# Reading an antibody interface with DnaA, swap by swap

The target is a sequence from DnaA, the chromosomal replication initiator protein of Pseudomonadota: MAKSVVSIASEIDGFMKKETMTVWTLPWSQLYVVADRERIKEAFQNDLRSALKAQALEITYGTNAVTIHRDSIFQPREWKP

The starting binder is an antibody Fv: VH: QVQLQESGPGLVKPSETLSLTCTVSGFSMKFYELHWVRQAPGKGLEWLGVIYPLDTTYYNTPFTSRLTISVDTSKNQFSLKLSSVTAADTAVYYCARESDGTLDHWGQGTLVTVSS VL: EIVLTQSPDFQSVTPKEKVTITCRASQSVEIFVHWYQQKPDQSPKLLIKHASKLMSGIPSRFSGSGSGTDFTLTINSLEAEDAATYYCQQIATDLLTFGQGTKLEIK

Modelled complex:
Amino acid sequence: MAKSVVSIASEIDGFMKKETMTVWTLPWSQLYVVADRERIKEAFQNDLRSALKAQALEITYGTNAVTIHRDSIFQPREWKP
Amino acid sequence: QVQLQESGPGLVKPSETLSLTCTVSGFSMKFYELHWVRQAPGKGLEWLGVIYPLDTTYYNTPFTSRLTISVDTSKNQFSLKLSSVTAADTAVYYCARESDGTLDHWGQGTLVTVSS
Amino acid sequence: EIVLTQSPDFQSVTPKEKVTITCRASQSVEIFVHWYQQKPDQSPKLLIKHASKLMSGIPSRFSGSGSGTDFTLTINSLEAEDAATYYCQQIATDLLTFGQGTKLEIK
Repeated sequence: MAKSVVSIASEIDGFMKKETMTVWTLPWSQLYVVADRERIKEAFQNDLRSALKAQALEITYGTNAVTIHRDSIFQPREWKP
Repeated sequence: QVQLQESGPGLVKPSETLSLTCTVSGFSMKFYELHWVRQAPGKGLEWLGVIYPLDTTYYNTPFTSRLTISVDTSKNQFSLKLSSVTAADTAVYYCARESDGTLDHWGQGTLVTVSS
Repeated sequence: EIVLTQSPDFQSVTPKEKVTITCRASQSVEIFVHWYQQKPDQSPKLLIKHASKLMSGIPSRFSGSGSGTDFTLTINSLEAEDAATYYCQQIATDLLTFGQGTKLEIK
């Protein structure tokens, strides 16, 4: 049985809470493990982003690594040249 | 037991909207991507599009302006609407379930003929 | 769009013979090719995923190989029930594509 994106997001949220992480940067290999998938395509990434937003989490899919963070706790800083 | 069943009118007039429903059983739609694939008589398989559990969709390029795929979780159904049909849209339409890139279960298919 | 080209389009074969069907992708799809069998008036059936993984319940006479752009489906000793049309499919991108199909008939 494939994991649902809701289940994946819940596991991510739980792991981050357990480890007291507000930002988690992980290698792509770990995202494949958490998602239990051999291919992670853009449409899946978008669907997972929606699931993570329900947990107040944001995800950034970088070339080298993936970053997941609790967006609501960060203080934005204005551009002041 | 995993089952998918297509339903809808077998005859659609040119310029109208083709509307099909796939009823699923034996699995939860929250775990699987759901696809539509069609096959014109005597021709090969043509992938139409996919819907993800949280309603992300992706459509094959020729269909992006005409195709809508949607889900009704309360009825265990997902649907296809293809607007402005022509005779070229005559085909057997299949719904299918995906697990990690594989279309592992298919409906029996339903023939839709576009004709005056 | 990734175009998949199968060869041959059609082949008439004798039972017990080895059959090889090829699928060539217009660009690399790594190992992300599947093979389907479709018998007349039936829906497609998944045979092989990810180029070479045989699905449960599929006879061991079927095998797949390849990576990158060139893929092969092999039926080691053809049986009469294997008369069908075979399709490769790539799943490397969000835009899924099928090969045009290879029809096998029994002599």

All the structures and outcomes here come from a model's predictions, and none from an experiment. Numbering is sequential along each chain. Binder residues are labelled heavy-chain or light-chain, and the others belong to DnaA.

The site spans three parts of DnaA: the N-terminal residues Met1 to Val6, a charged loop holding Arg37, Glu38, Arg39 and Lys41, and a helical stretch from Glu42 to Ala51. At the start, heavy-chain CDR-H2 lies against that helix and CDR-H1 meets the N-terminus. Both chains approach the charged loop, with light-chain CDR-L3 following it to where the helix begins. Each mutant is built on, and compared with, the best design so far, the incumbent.

## 1. Light-chain D94M

Light-chain D94M is predicted to bind far worse. The aspartate rests against Ala43 and hydrogen-bonds to the backbone of Glu42 and Ala43, despite the nearby negative charge of Glu42. With methionine, the model cannot place the antibody reliably. A carboxylate suits the exposed backbone NH groups at the start of a helix, so those bonds probably outweigh any repulsion.

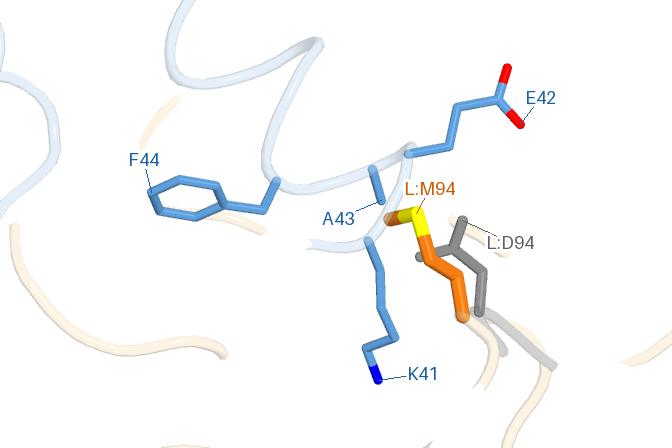
Light-chain D94M overlaid on the incumbent's pose near Lys41 to Phe44, with the old side chain gray, the new one orange and target residues blue. Here and below, any dashes link polar atoms that lie close in one sampled model; only those that persist from model to model count as bonds in the text.

## 2. Light-chain T93N

With light-chain T93N, predicted binding is sharply reduced. The threonine uses its backbone to hydrogen-bond to Lys41, and the mutant has no dependable bound structure. Asparagine offers the same backbone, so the contacts do not explain the loss.

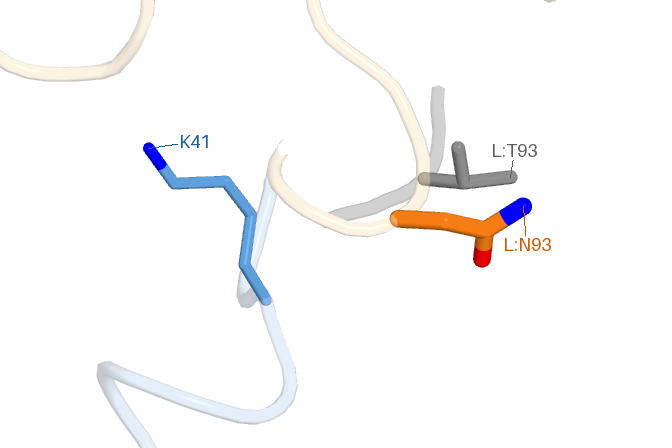
Light-chain T93N beside the target's Lys41.

## 3. Heavy-chain Y52I

Heavy-chain Y52I is expected to reduce affinity greatly. The tyrosine lies across Ala43, Phe44 and Asp47 on the helix, whereas isoleucine yields no convincing docking. A shorter, branched side chain probably cannot replace the broad face of the ring, however hydrophobic it is.

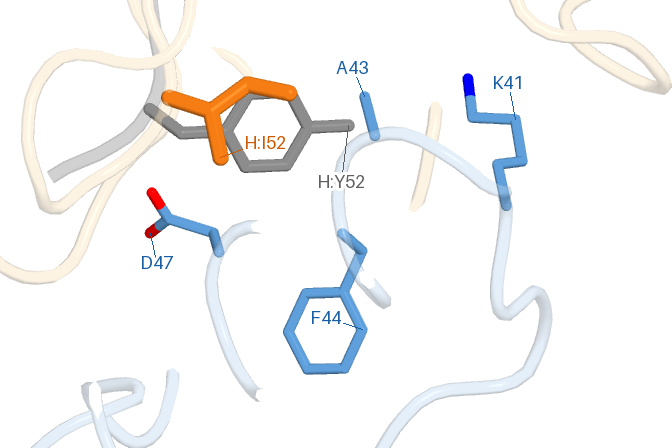
Heavy-chain Y52I overlaid on the incumbent's pose, with Lys41, Ala43, Phe44 and Asp47.

## 4. Heavy-chain G101E and light-chain A92L

The mutant combining heavy-chain G101E and light-chain A92L is predicted to bind better. The glycine in CDR-H3 has no stable contact, while glutamate hydrogen-bonds to the backbone of Glu38. The leucine keeps alanine's backbone bond to Arg39 and adds packing against that residue.

Other contacts shift too. Heavy-chain Phe31 gains Val6 and heavy-chain Pro53 gains Val5, while heavy-chain Leu54 stops packing against Val5 and Asp47, and heavy-chain Asp100 leaves Arg37. A fuller grip on the charged loop may explain the gain, though neither swap can be credited alone. Both carry forward.

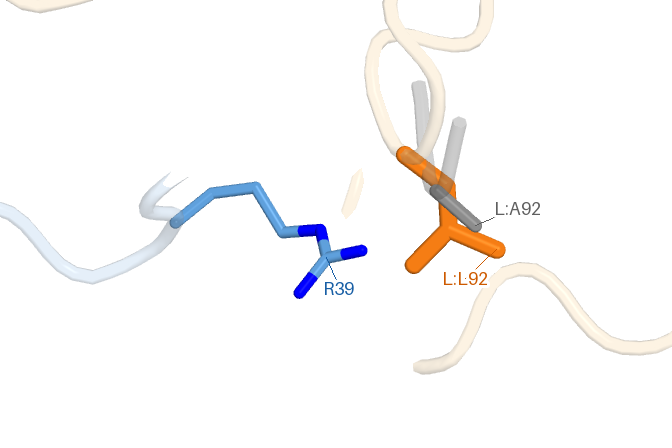
Light-chain A92L next to the target's Arg39.

## 5. Heavy-chain F31E and D100S

Together, heavy-chain F31E and D100S improve predicted binding. The phenylalanine contacts Ser4 and Val6, and the glutamate keeps only Ser4. The aspartate, which in this incumbent meets Met1 and bonds to the backbone of Ala2, gives way to a serine that only grazes them.

Thinner contacts do not readily explain an improvement, although they suggest that a close hold on the N-terminus is dispensable. This pair joins the incumbent.

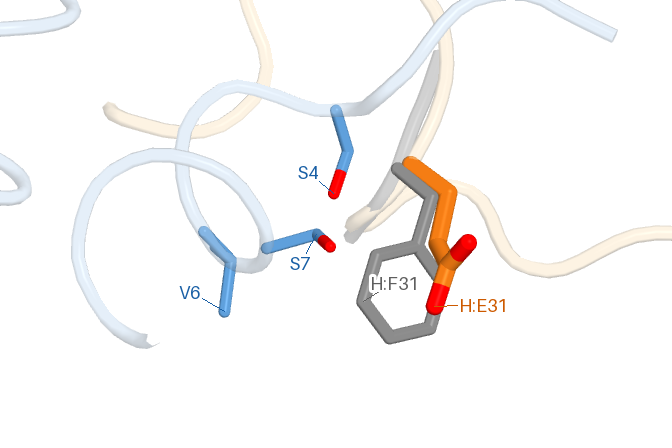
Heavy-chain F31E with the target's Ser4, Val6 and Ser7.

## 6. Heavy-chain Y52H and T56K

Pairing heavy-chain Y52H with T56K gives a mutant that is far inferior by the score. In the incumbent, the tyrosine covers the helix, and the threonine sits against Ala43 and Asp47, hydrogen-bonding to the latter through both side chain and backbone. The mutant finds no reliable position on DnaA. Histidine's smaller ring or lysine's poor fit to a short-range bonding arrangement could be responsible, or both.

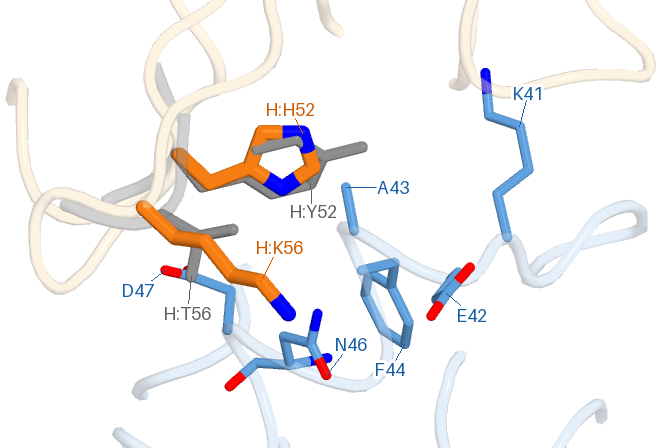
Heavy-chain Y52H and T56K overlaid on the incumbent's pose, near Ala43, Phe44, Asn46 and Asp47.

## 7. Heavy-chain E101R

Predicted binding falls steeply with heavy-chain E101R. The glutamate now hydrogen-bonds to the backbone of both Glu38 and Arg39, and with arginine the modelled complex becomes uncertain. Arginine cannot accept those bonds and brings positive charge toward Arg37 and Arg39, which likely makes it doubly unsuitable.

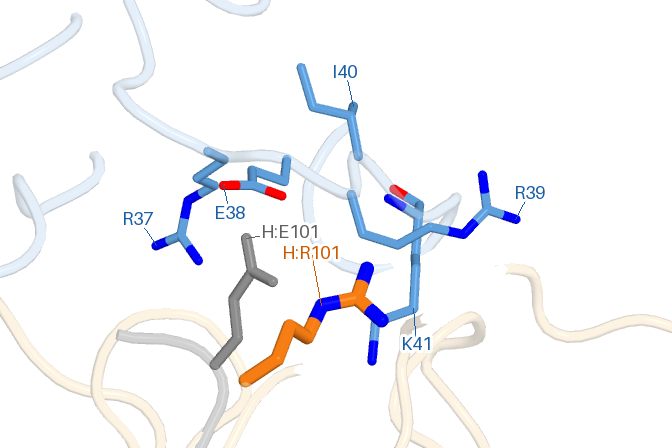
Heavy-chain E101R overlaid on the incumbent's pose, along the target loop from Arg37 to Lys41.

## 8. Light-chain I91D

Light-chain I91D is expected to enhance affinity. Isoleucine simply leans on Arg39, whereas aspartate lies against Lys41 and forms a salt bridge with it. An acid seems a better partner than a hydrocarbon for this pair of basic residues. The swap is kept, and because it comes alone, the gain is its own.

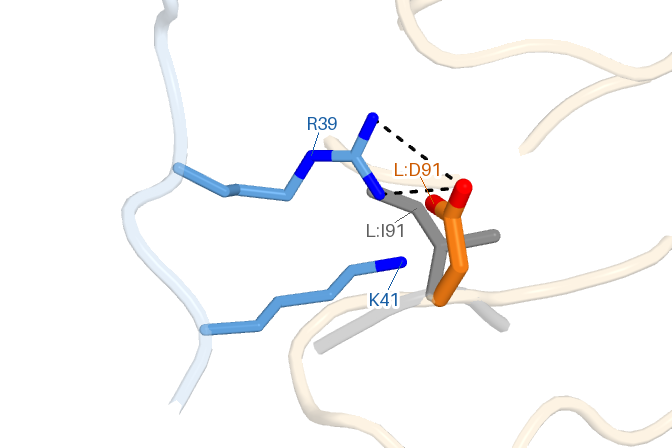
Light-chain I91D with the target's Arg39 and Lys41.

## 9. Heavy-chain E33Q and T56H

Heavy-chain E33Q plus T56H is predicted to bind much worse. The glutamate's salt bridge to Arg37 dwindles to a faint contact with neutral glutamine. Histidine still touches Asp47 and finds hydrogen bonds to Ser50 and the Asn46 backbone, but gives up threonine's bonds to Asp47 and its contact with Ala43.

Heavy-chain Leu54 also regains packing against Asp47. The new contacts apparently fail to repay the lost ones, though the cost cannot be divided between the swaps.

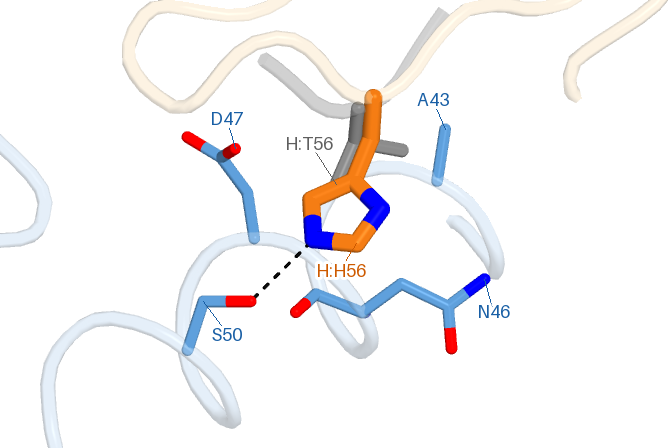
Heavy-chain T56H among the target's Ala43, Asn46, Asp47 and Ser50.

## 10. Heavy-chain D55G and light-chain L92G

With heavy-chain D55G and light-chain L92G, predicted binding is greatly reduced. The aspartate and its replacement both only brush Asp47. The leucine by now has just slight contact with Arg39 and Lys41, and the glycine replacing it makes a backbone bond to Arg39. Heavy-chain Leu54 again adds packing against Asp47.

Little here accounts for so large a drop. One possibility is that the glycines loosen their loops and make the bound shape costlier to hold.

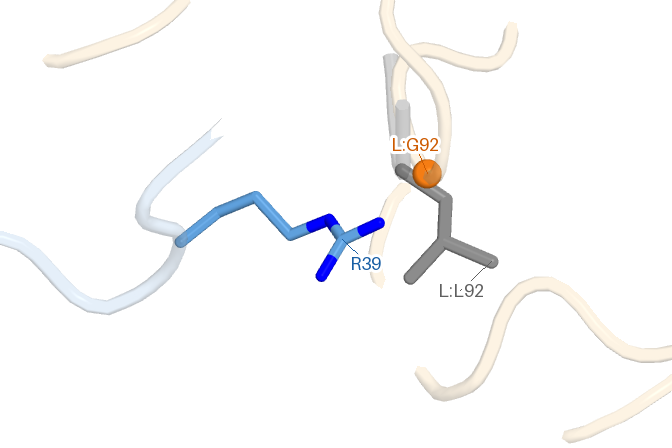
Light-chain L92G beside the target's Arg39.

## 11. Heavy-chain L54A

Heavy-chain L54A leaves predicted binding essentially unchanged. Leucine contacts Ser50 and Ala51, alanine contacts Asp47 and Ala51, and both bond to Asp47 through their backbone. New backbone bonds also appear from heavy-chain Asp55 to Asp47 and from light-chain Asp91 to Lys41. The main chain may matter more than side-chain bulk here. The incumbent keeps its leucine.

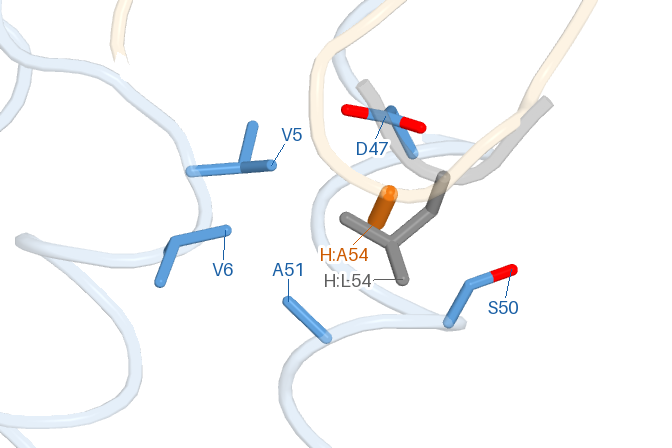
Heavy-chain L54A with the target's Val5, Val6, Asp47, Ser50 and Ala51.

## 12. Heavy-chain Y52P and light-chain F32E

The combination of heavy-chain Y52P and light-chain F32E is far inferior by the score. It removes one aromatic ring from the helix and another from Glu38 and Arg39, and no trustworthy complex emerges. Proline may also distort CDR-H2, while the glutamate could be repelled by Glu38. Either swap might be enough to cause the loss.

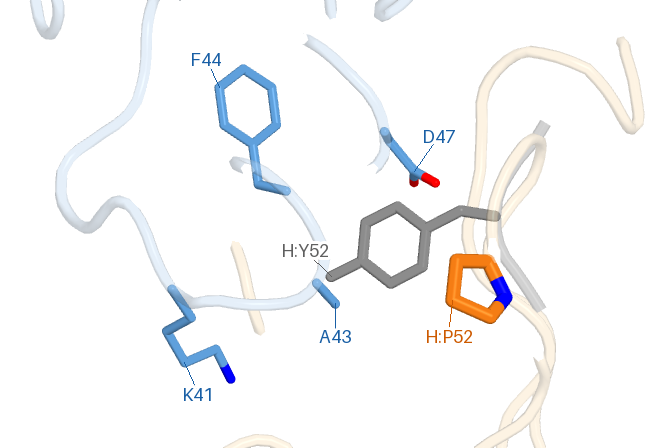
Heavy-chain Y52P with the target's Lys41, Ala43, Phe44 and Asp47.

## 13. Light-chain T93N

Made on the present incumbent, light-chain T93N is predicted to bind better, and it carries forward. Threonine and asparagine each make only glancing contact with Lys41, and light-chain His50 loses its packing against Glu38, so the contacts offer no clear reason.

The same swap is strongly unfavorable in mutant 2. Since then, light-chain positions 91 and 92 have changed, along with three heavy-chain residues. The altered neighbors may let CDR-L3 accommodate asparagine, a reminder that a swap's effect depends on the sequence around it.

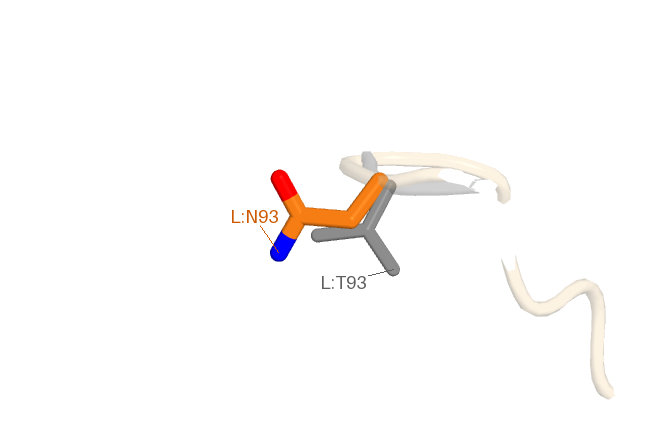
Light-chain T93N, with no target residue near enough to be drawn.

## 14. Light-chain F32D

Light-chain F32D is expected to reduce affinity severely. Phenylalanine spans Glu38 and Arg39, while aspartate contacts only Arg39 and forms a salt bridge to it. Light-chain Glu30 gains a bridge to Arg39 as well.

Meanwhile, heavy-chain Glu101 loses its salt bridge and a backbone bond to that arginine, and light-chain Asp91 loses its backbone bond to it. The new acid seems to draw Arg39 away from its existing partners while also sacrificing the ring's packing.

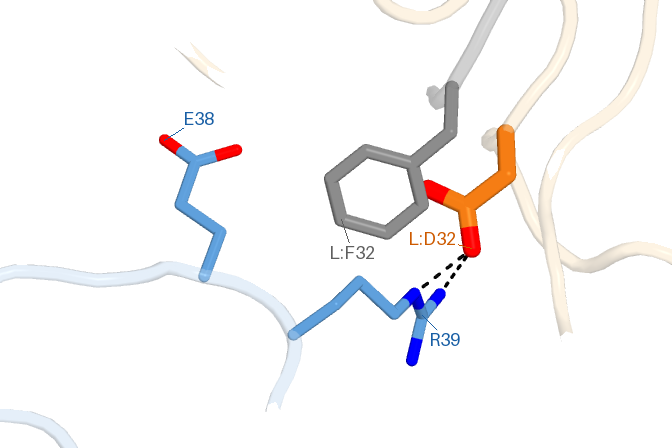
Light-chain F32D beside the target's Glu38 and Arg39.

## 15. Heavy-chain E33D and S100K

Heavy-chain E33D with S100K is predicted to bind far worse. In the incumbent, the glutamate pairs with Arg37 and the serine skims Met1 and Ala2, but the mutant cannot be placed with confidence. Aspartate may be too short to reach Arg37, or lysine may add unwelcome bulk and charge nearby. The pair does not separate these explanations.

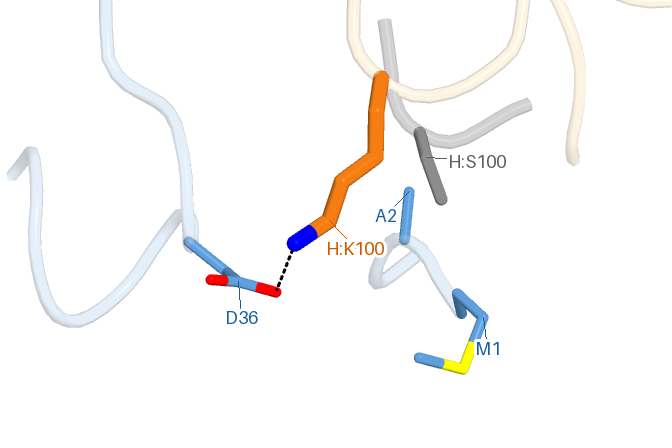
Heavy-chain S100K with the target's Met1, Ala2 and Asp36.

## The resulting design and what DnaA wants

The best design is mutant 13: VH: QVQLQESGPGLVKPSETLSLTCTVSGFSMKEYELHWVRQAPGKGLEWLGVIYPLDTTYYNTPFTSRLTISVDTSKNQFSLKLSSVTAADTAVYYCARESSETLDHWGQGTLVTVSS VL: EIVLTQSPDFQSVTPKEKVTITCRASQSVEIFVHWYQQKPDQSPKLLIKHASKLMSGIPSRFSGSGSGTDFTLTINSLEAEDAATYYCQQDLNDLLTFGQGTKLEIK

It carries heavy-chain F31E, D100S and G101E with light-chain I91D, A92L and T93N. It is predicted to bind far better than the start, and its interface is modelled with confidence.

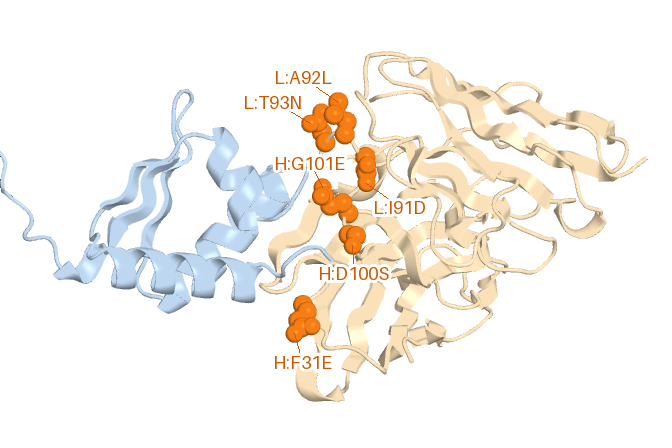
The whole final complex, with the target pale blue, the binder pale orange and side chains that differ from the start as orange spheres.

At the charged loop, the predictions favor precisely placed acids. Heavy-chain Glu33 pairs with Arg37, and heavy-chain Glu101 holds the loop's backbone and bridges to Arg39. Light-chain Asp91, first paired with Lys41, also bridges to Arg39 in the final model, while light-chain Lys53 meets Glu38. Beside these charges, light-chain position 32 fares better with an aromatic ring than with another acid.

On the helix, the predictions favor a broad aromatic at heavy-chain 52, a small hydrogen-bonding threonine at heavy-chain 56 facing Asp47, and an aspartate at light-chain 94 for the backbone of Glu42 and Ala43. The support for heavy-chain 33 and 56 comes from contacts and paired swaps, so it is less direct. Heavy-chain 54 tolerates alanine, and contact with the N-terminus can be light.

The modelled results argue against shrinking either ring, putting a positive charge at heavy-chain 101, making light-chain 94 hydrophobic, or placing glycines at heavy-chain 55 and light-chain 92 together. They favor a new salt bridge when it adds to the network around Arg39 without displacing the partners already there.